Interviewer: The target is the copper homeostasis protein CutC homolog from Fructilactobacillus lindneri.

Target sequence: MSFIEPLIDCFSALPSAAGTTKMRVAIANNKMTPSRGLIAEATKYVHEKQKSLDVWINANQDTSVFNDSEIKIMEDDLFQCQELGVDGVLIGATTKDHQIDKEAMQILIGASAGMEIFFTSF

Starting nanobody, numbered sequentially: QVQLVETGGGLVQAGGSLRLSCATSGFDFDDYLLGWYRQAPGKERELVASIFSGDTTNYADSVKGRFTISRDNAKNTISLEMNSLKPDDTAVYYCNIRSVTDPGKRNWGQGTQVTVSS

Backbone model:
């Protein structure tokens, strides 16, 4: 069974997404990492409802192949998510040959700390 | 199809220890995120610990310093050593194996019950 949760891109959609029977809500900015402000306020909102918040982490729209700067941006975004109390993150890095980018994934998984990890489909 | 069988659960007094084991159907672990999850009655399944290539480990804050995840590629097993157990650790424990390049869903096994009495 696929993991299914509402995915939103703006705060105004959050009351509706958090009002469902689903226990998790995901946020993004058009498949990229949302702003710190959105992450912070969304986390507070869903936690008040006894639910979990997941954040889409991506430094380059439309790709799972990242350069060193993009990996560093994503690592910093992951640290920010942990600081803000985020429950889970969606990540994924591949090589140009559509194989796992093991080195990138080691960095990203390491930076996820104790947050739940979900893998994105590209 | 990957087969996952959790063992090692049981009843233990607070402060005690258990070692959980997850037998798999045999494949190369190096490309996978391996994890232990738990689910207490009335709660969602939550991450306990994960391990990835290069021995990159993560632990839930509630178990840091008490639990250790490990893997044995030769035996096709994933282990969770649990020390200083607390009543709040009471749950059914599940192992999980996921690939980044095939992020399809994995079946969960039946799990193994851990009960910690005061």
């Amino acid at each position: 069974m696929s993991f299914i949760e509402p995915l939103i891109d703006c705060f105004s959609a959050l009351p509706s997404a958090a009002g469902t029977t689903k226990m998790r809500v995901a946020i993004a900015n058009n498949k990229m990492t949302p702003s710190r402000g959105l992450i912070a306020e969304a986390t507070k909102y869903v936690h008040e409802k006894q639910k979990s918040l997941d954040v889409w982490i991506n430094a380059n729209q439309d790709t799972s192949v990242f350069n060193d700067s993009e990996i560093k941006i994503m690592e910093d975004d992951l640290f920010q998510c942990q600081e803000l109390g985020v429950d889970g993150v969606l990540i994924g890095a591949t090589t140009k040959d559509h194989q796992i980018d093991k080195e990138a994934m080691q960095i990203l998984i390491g930076a996820s700390a104790g947050m739940e990890i979900f893998f994105t489909s590209f | 199809q990957v087969q996952l069988v959790e063992t090692g659960g049981g009843l233990v007094q607070a402060g005690g220890s258990l070692r959980l084991s997850c037998a798999t159907s045999g494949f190369d672990f190096d490309d996978y995120l391996l994890g232990w999850y738990r689910q207490a009655p009335g709660k969602e399944r939550e991450l306990v610990a994960s391990i990835f290539s290069g021995d990159t480990t993560n632990y839930a804050d509630s178990v840091k310093g008490r639990f250790t995840i490990s893997r044995d590629n030769a035996k096709n097993t994933i282990s969770l050593e649990m020390n200083s157990l607390k009543p709040d650790d009471t749950a059914v424990y599940y192992c999980n194996i996921r690939s980044v390049t095939d992020p399809g869903k994995r079946n969960w096994g039946q799990g193994t019950q851990v009960t910690v009495s005061s």

Designer: All structures and binding effects here are computed predictions, not measurements.

Interviewer: Does F52I/Y59W/V100I give better affinity than the starting template?

Designer: No, far poorer predicted affinity. The binder's Phe52 and Val100 both touch target Ile100 and Met105, while its Tyr59 is peripheral. Losing the Phe52 ring may matter, but the variant has no reliable pose to inspect.

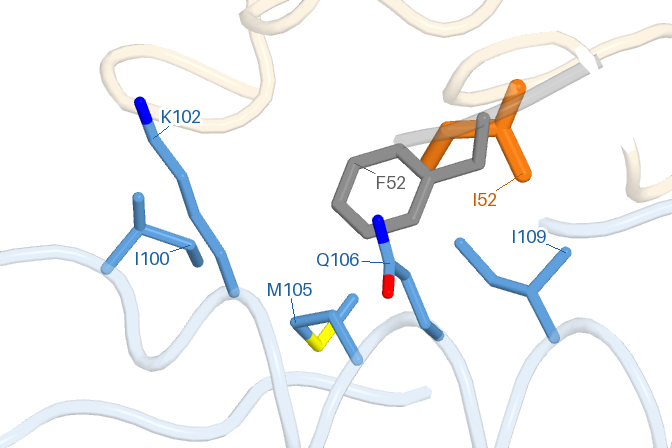
F52I, old side chain gray and new orange, with target Ile100, Met105 and Ile109 in blue. Dashes in these pictures mark polar contacts in a single prediction; the discussion ignores those that don't recur across predictions.

Interviewer: Is F52V/R98A/K105R favourable or unfavourable for binding?

Designer: Strongly unfavourable, as modelled, with no dependable pose. Valine shrinks the binder's Phe52, and alanine removes the Arg98 side chain that lies against target Phe119, so lost packing is plausible.

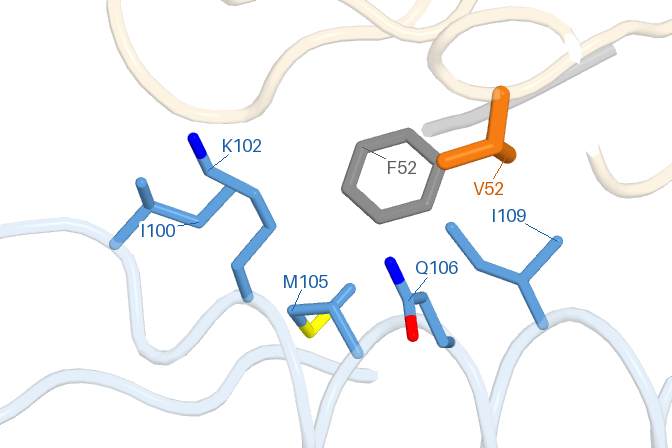
F52V overlaid on the template pose, with target Met105 and Ile109.

Interviewer: Would F52M/N58G/P103Y strengthen the grip?

Designer: No, the predicted grip weakens greatly. The binder's Asn58 hydrogen-bonds to the backbone of target Ile109 and Ala113, and glycine has no side chain to offer. With the placement uncertain and two other contact residues changed, blame is unclear.

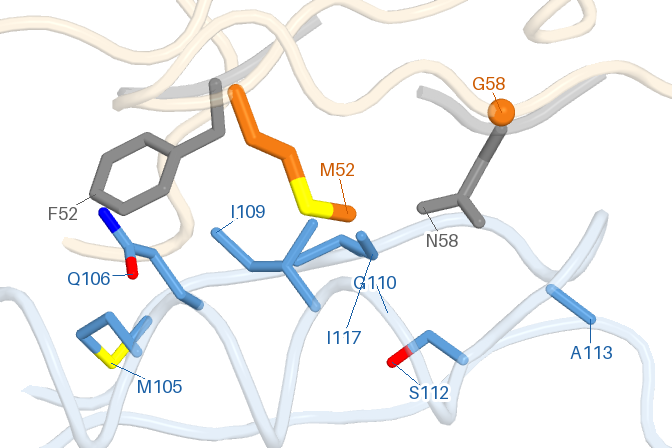
F52M/N58G overlaid on the template pose, with target Ile109 and Ala113.

Interviewer: Does S53N/P103L/K105N make a better binder?

Designer: No, a much worse one is predicted. In the template, Ser53 hydrogen-bonds to target Gln106 and Pro103 meets target Phe119. The replacements may fit poorly, though their contacts are unresolved.

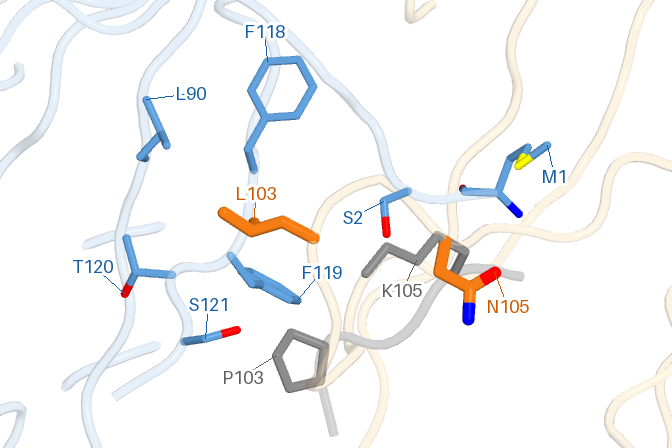
P103L/K105N overlaid on the template pose, with target Phe118 and Phe119.

Interviewer: Is binding enhanced by S53G/G54L/T56H?

Designer: No, sharply diminished in the prediction, without a trustworthy pose. The binder loses its Ser53 hydroxyl beside target Gln106 and gains bulk at 54 and 56, possibly crowding the helix that carries target Ile109.

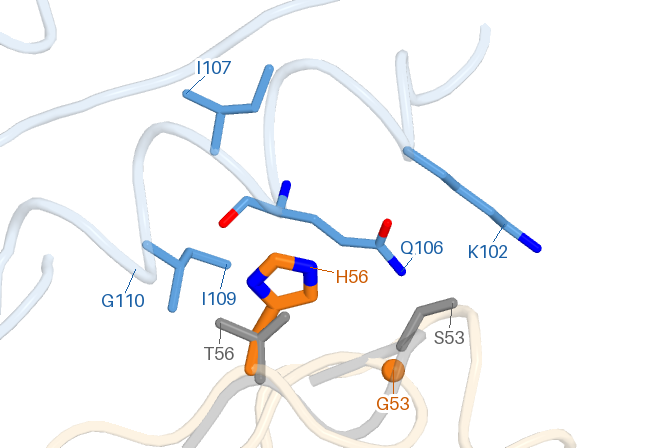
S53G/T56H with target Gln106 and Ile109.

Interviewer: Does D31E/F52Y/V100A improve on the template's affinity?

Designer: No, computed affinity is far poorer. Glutamate keeps the charge that pairs binder Asp31 with target Lys102. The added hydroxyl and smaller alanine may suit the hydrophobic patch around target Met105 less well, but no clear pose confirms this.

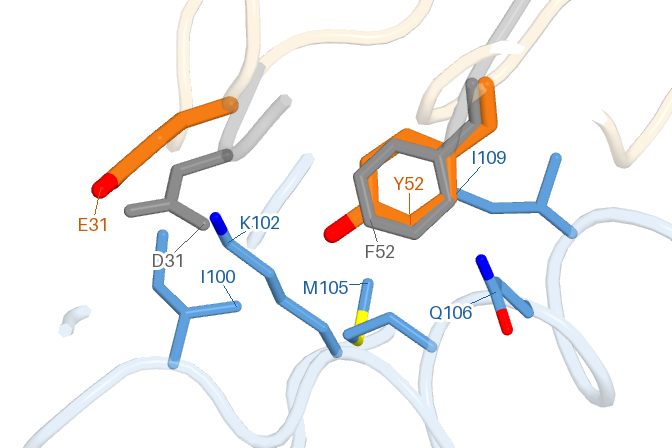
D31E/F52Y with target Lys102, Met105 and Gln106.

Interviewer: Is P103W/K105M favourable or unfavourable?

Designer: Predicted to be very unfavourable. The binder's Lys105 has no lasting contact, whereas its Pro103 rests against target Phe119. Tryptophan may be too large there, although the variant cannot be placed reliably.

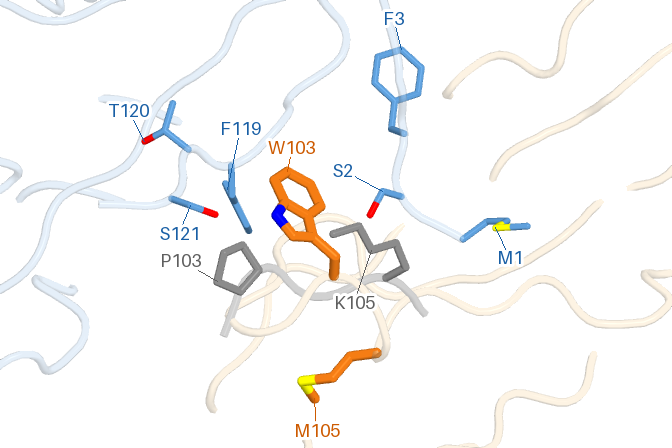
P103W/K105M overlaid on the template pose, with target Phe119 and Ser121.

Interviewer: Would D31F/Y59K tighten the grip?

Designer: No, the modelled grip is much weaker, and the pose doubtful. Phenylalanine cannot keep binder Asp31's salt bridge to target Lys102. The binder's Tyr59 only grazes target Ala113 and Gly114, but its replacement could contribute too.

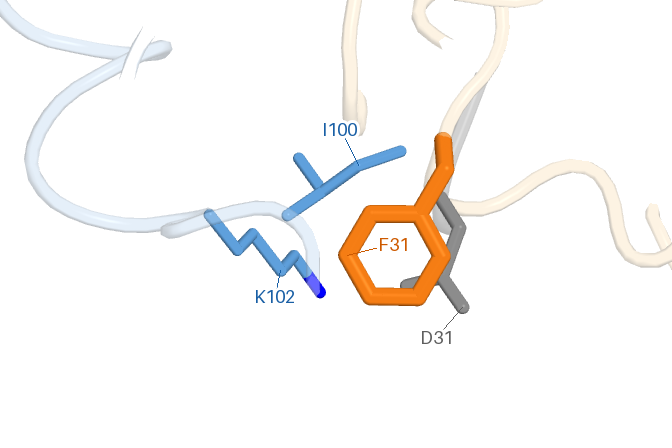
D31F with target Ile100 and Lys102.

Interviewer: Does D31N/T56V make it a better binder?

Designer: Yes, it is predicted to, and this becomes the template. The binder's Val56 keeps threonine's contact with target Ile109 and adds Gln106. Swapping a hydroxyl for a methyl plausibly suits that surface. The gain comes even though binder positions 30 and 31 both lose their salt bridges to target Lys102.

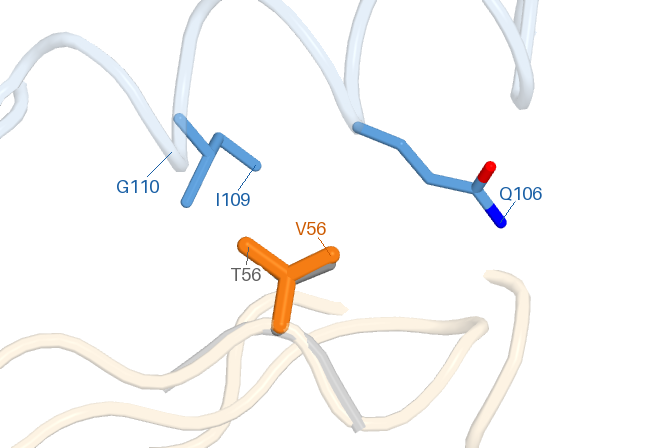
T56V with target Gln106, Ile109 and Gly110.

Interviewer: Is binding enhanced by R98Q/P103I/K105M?

Designer: Yes, predicted binding is enhanced, and all three mutations carry forward. The binder's Gln98 keeps the hydrogen bond to target Ile117's backbone and the contact with Phe119, so a positive charge seems unnecessary. Its Ile103 covers target Phe119, Thr120 and Ser121, as proline does, and its Met105 makes no stable contact. Binder Asn31 gains a hydrogen bond to target Lys102, but some packing elsewhere disappears, so the contacts don't clearly explain the gain.

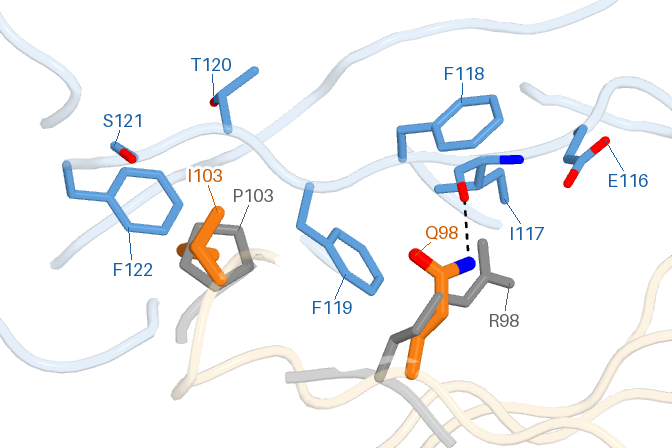
R98Q/P103I with target Ile117, Phe119, Thr120 and Ser121.

Interviewer: Does L33V/N58M/R106L give better affinity than this template?

Designer: No, far poorer affinity is expected, and no credible pose emerges. The binder gives up Asn58's hydrogen-bonding amide and Arg106's salt bridge to target Glu116, while shortening Leu33, which touches target Ile117 and Phe119. Any of these could hurt.

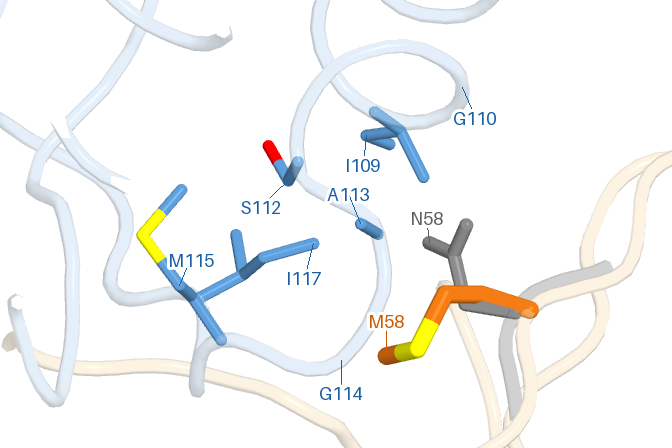
N58M overlaid on the template pose, with target Ile109 and Ala113.

Interviewer: Is S50N favourable or unfavourable?

Designer: Favourable in the prediction, so it joins the template. The binder's Ser50 has no persistent contact, and Asn50 only brushes target Ile117, so the benefit may be indirect. Binder Leu33 regains target Ile109. Binder Asn58 trades its hydrogen bond to target Ile109 and packing against Ala113 for a bond to Gly114's backbone and contact with Ser112.

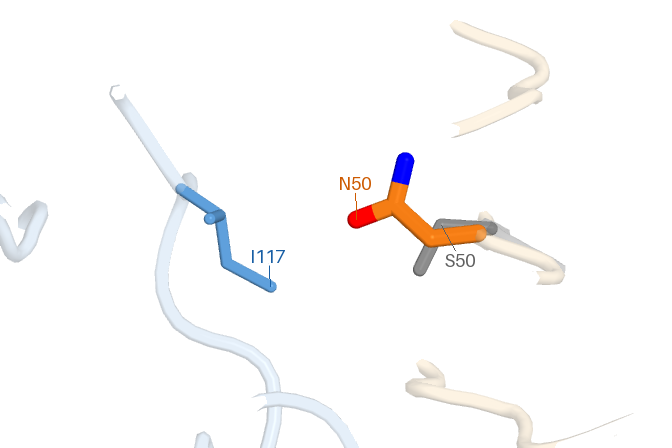
S50N with target Ile117.

Interviewer: Does L33F/F52L/V56H make a better binder?

Designer: No, a far worse one, by prediction. All three template residues touch target Ile109. Moving the aromatic ring from 52 to 33 and adding a polar histidine may spoil that shared fit, though the new arrangement is uncertain.

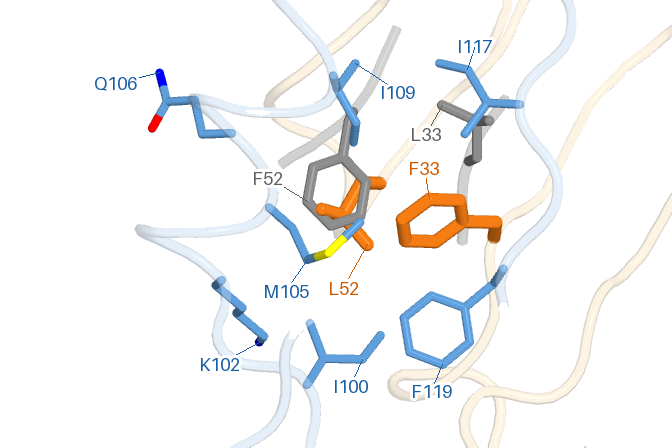
L33F/F52L with target Ile109, Ile117 and Phe119.

Interviewer: Is binding enhanced by D28T/N31D/V100P?

Designer: Yes, modelled binding is enhanced, making this the template. The binder's restored Asp31 lies against target Ile100 and Lys102, replacing asparagine's hydrogen bond, and its Asp30 recovers the salt bridge to that lysine. Binder Pro100 keeps target Ile100 but loses Phe119, and may stiffen its loop. Binder position 28 makes no regular contact either way. No mutation can be credited alone.

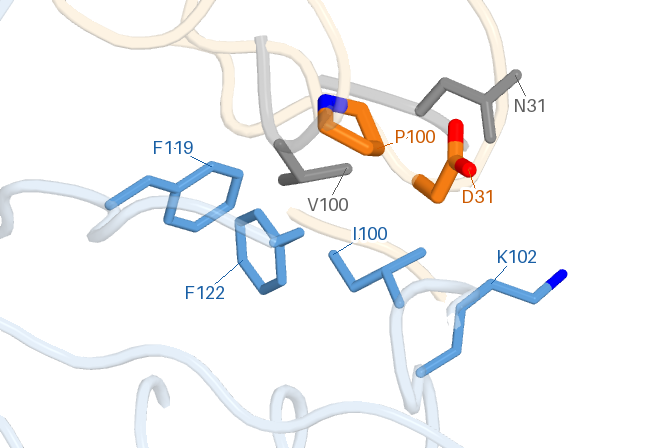
N31D/V100P with target Ile100, Lys102 and Phe119.

Interviewer: Does T57V/N58F/Y59V give better affinity?

Designer: No, much poorer computed affinity. The binder's Val57 gains packing against target Ile109, while position 59 loses its faint contact. Binder Phe58 touches target Ala113 and Gly114 but lacks asparagine's hydrogen bonds to the Gly114 and Met115 backbone. Binder Ser53 also loses its bonds to target Gln106, although binder Asp55 gains one. The new contacts apparently cannot repay those losses.

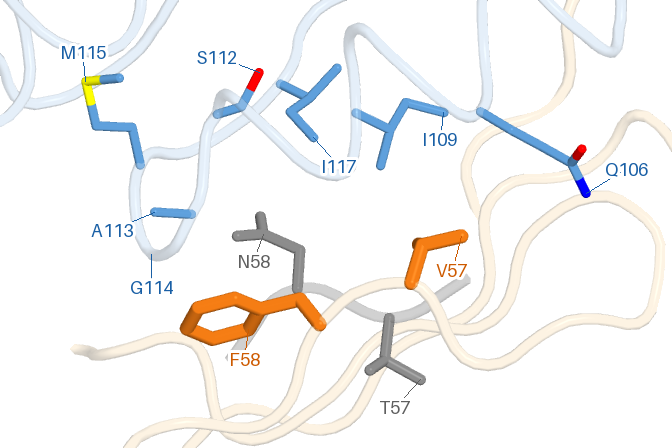
T57V/N58F with target Ile109, Ala113, Gly114 and Met115.

Interviewer: Is F52W/V56W/R106Y favourable or unfavourable?

Designer: Strongly unfavourable, as predicted. The new rings all find partners: Trp52 reaches target Phe119, Trp56 target Gly110, and Tyr106 target Phe118. But the binder shifts, losing Leu33's contact with target Ile109 and Ser53's backbone hydrogen bond to target Gln106. The extra bulk may displace a better fit.

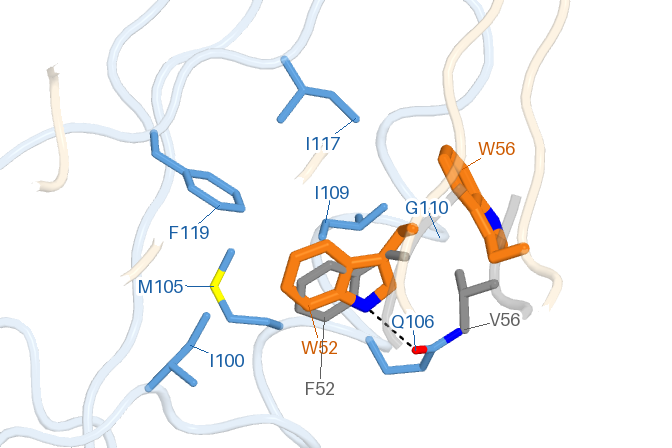
F52W/V56W with target Gln106, Ile109, Gly110 and Phe119.

Interviewer: Which design is best overall?

Designer: The one carrying D28T/S50N/T56V/R98Q/V100P/P103I/K105M, with position 31 back at aspartate. It is predicted to bind far better than the start, with a confidently modelled interface.

Final sequence: QVQLVETGGGLVQAGGSLRLSCATSGFTFDDYLLGWYRQAPGKERELVANIFSGDVTNYADSVKGRFTISRDNAKNTISLEMNSLKPDDTAVYYCNIQSPTDIGMRNWGQGTQVTVSS

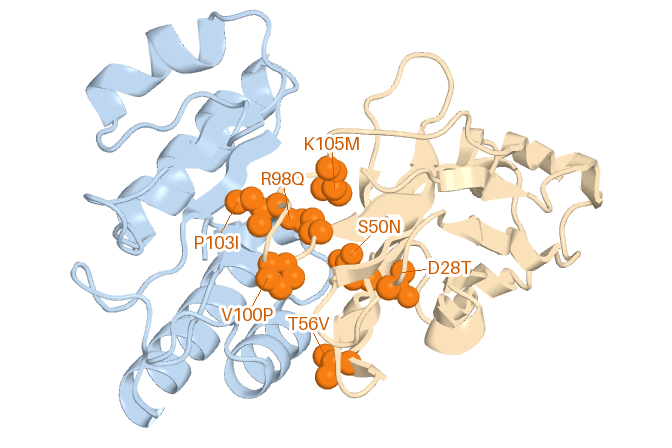
The final complex, target pale blue and binder pale orange, with side chains that differ from the start as orange spheres.

Interviewer: What does this target want from a binder?

Designer: The predictions favour closely fitted hydrophobic cover over target Ile100, Met105, Ile109, Ile117 and Phe119. The binder supplies it with Phe52 and the aliphatic Leu33, Val56, Pro100 and Ile103.

Around that, they favour neutral hydrogen-bonding groups: Ser53 for target Gln106, and the amides of Asn58 and Gln98 for exposed target backbone. The binder's Asp30 and Asp31 provide acidic neighbours for target Lys102, and its Asn50 is the only individually isolated gain.

They discourage replacing the binder's Phe52, Ser53 or Asn58, or putting aromatic rings at 33, 56 or 103. Those mutations always come with others, so each warning is an inference.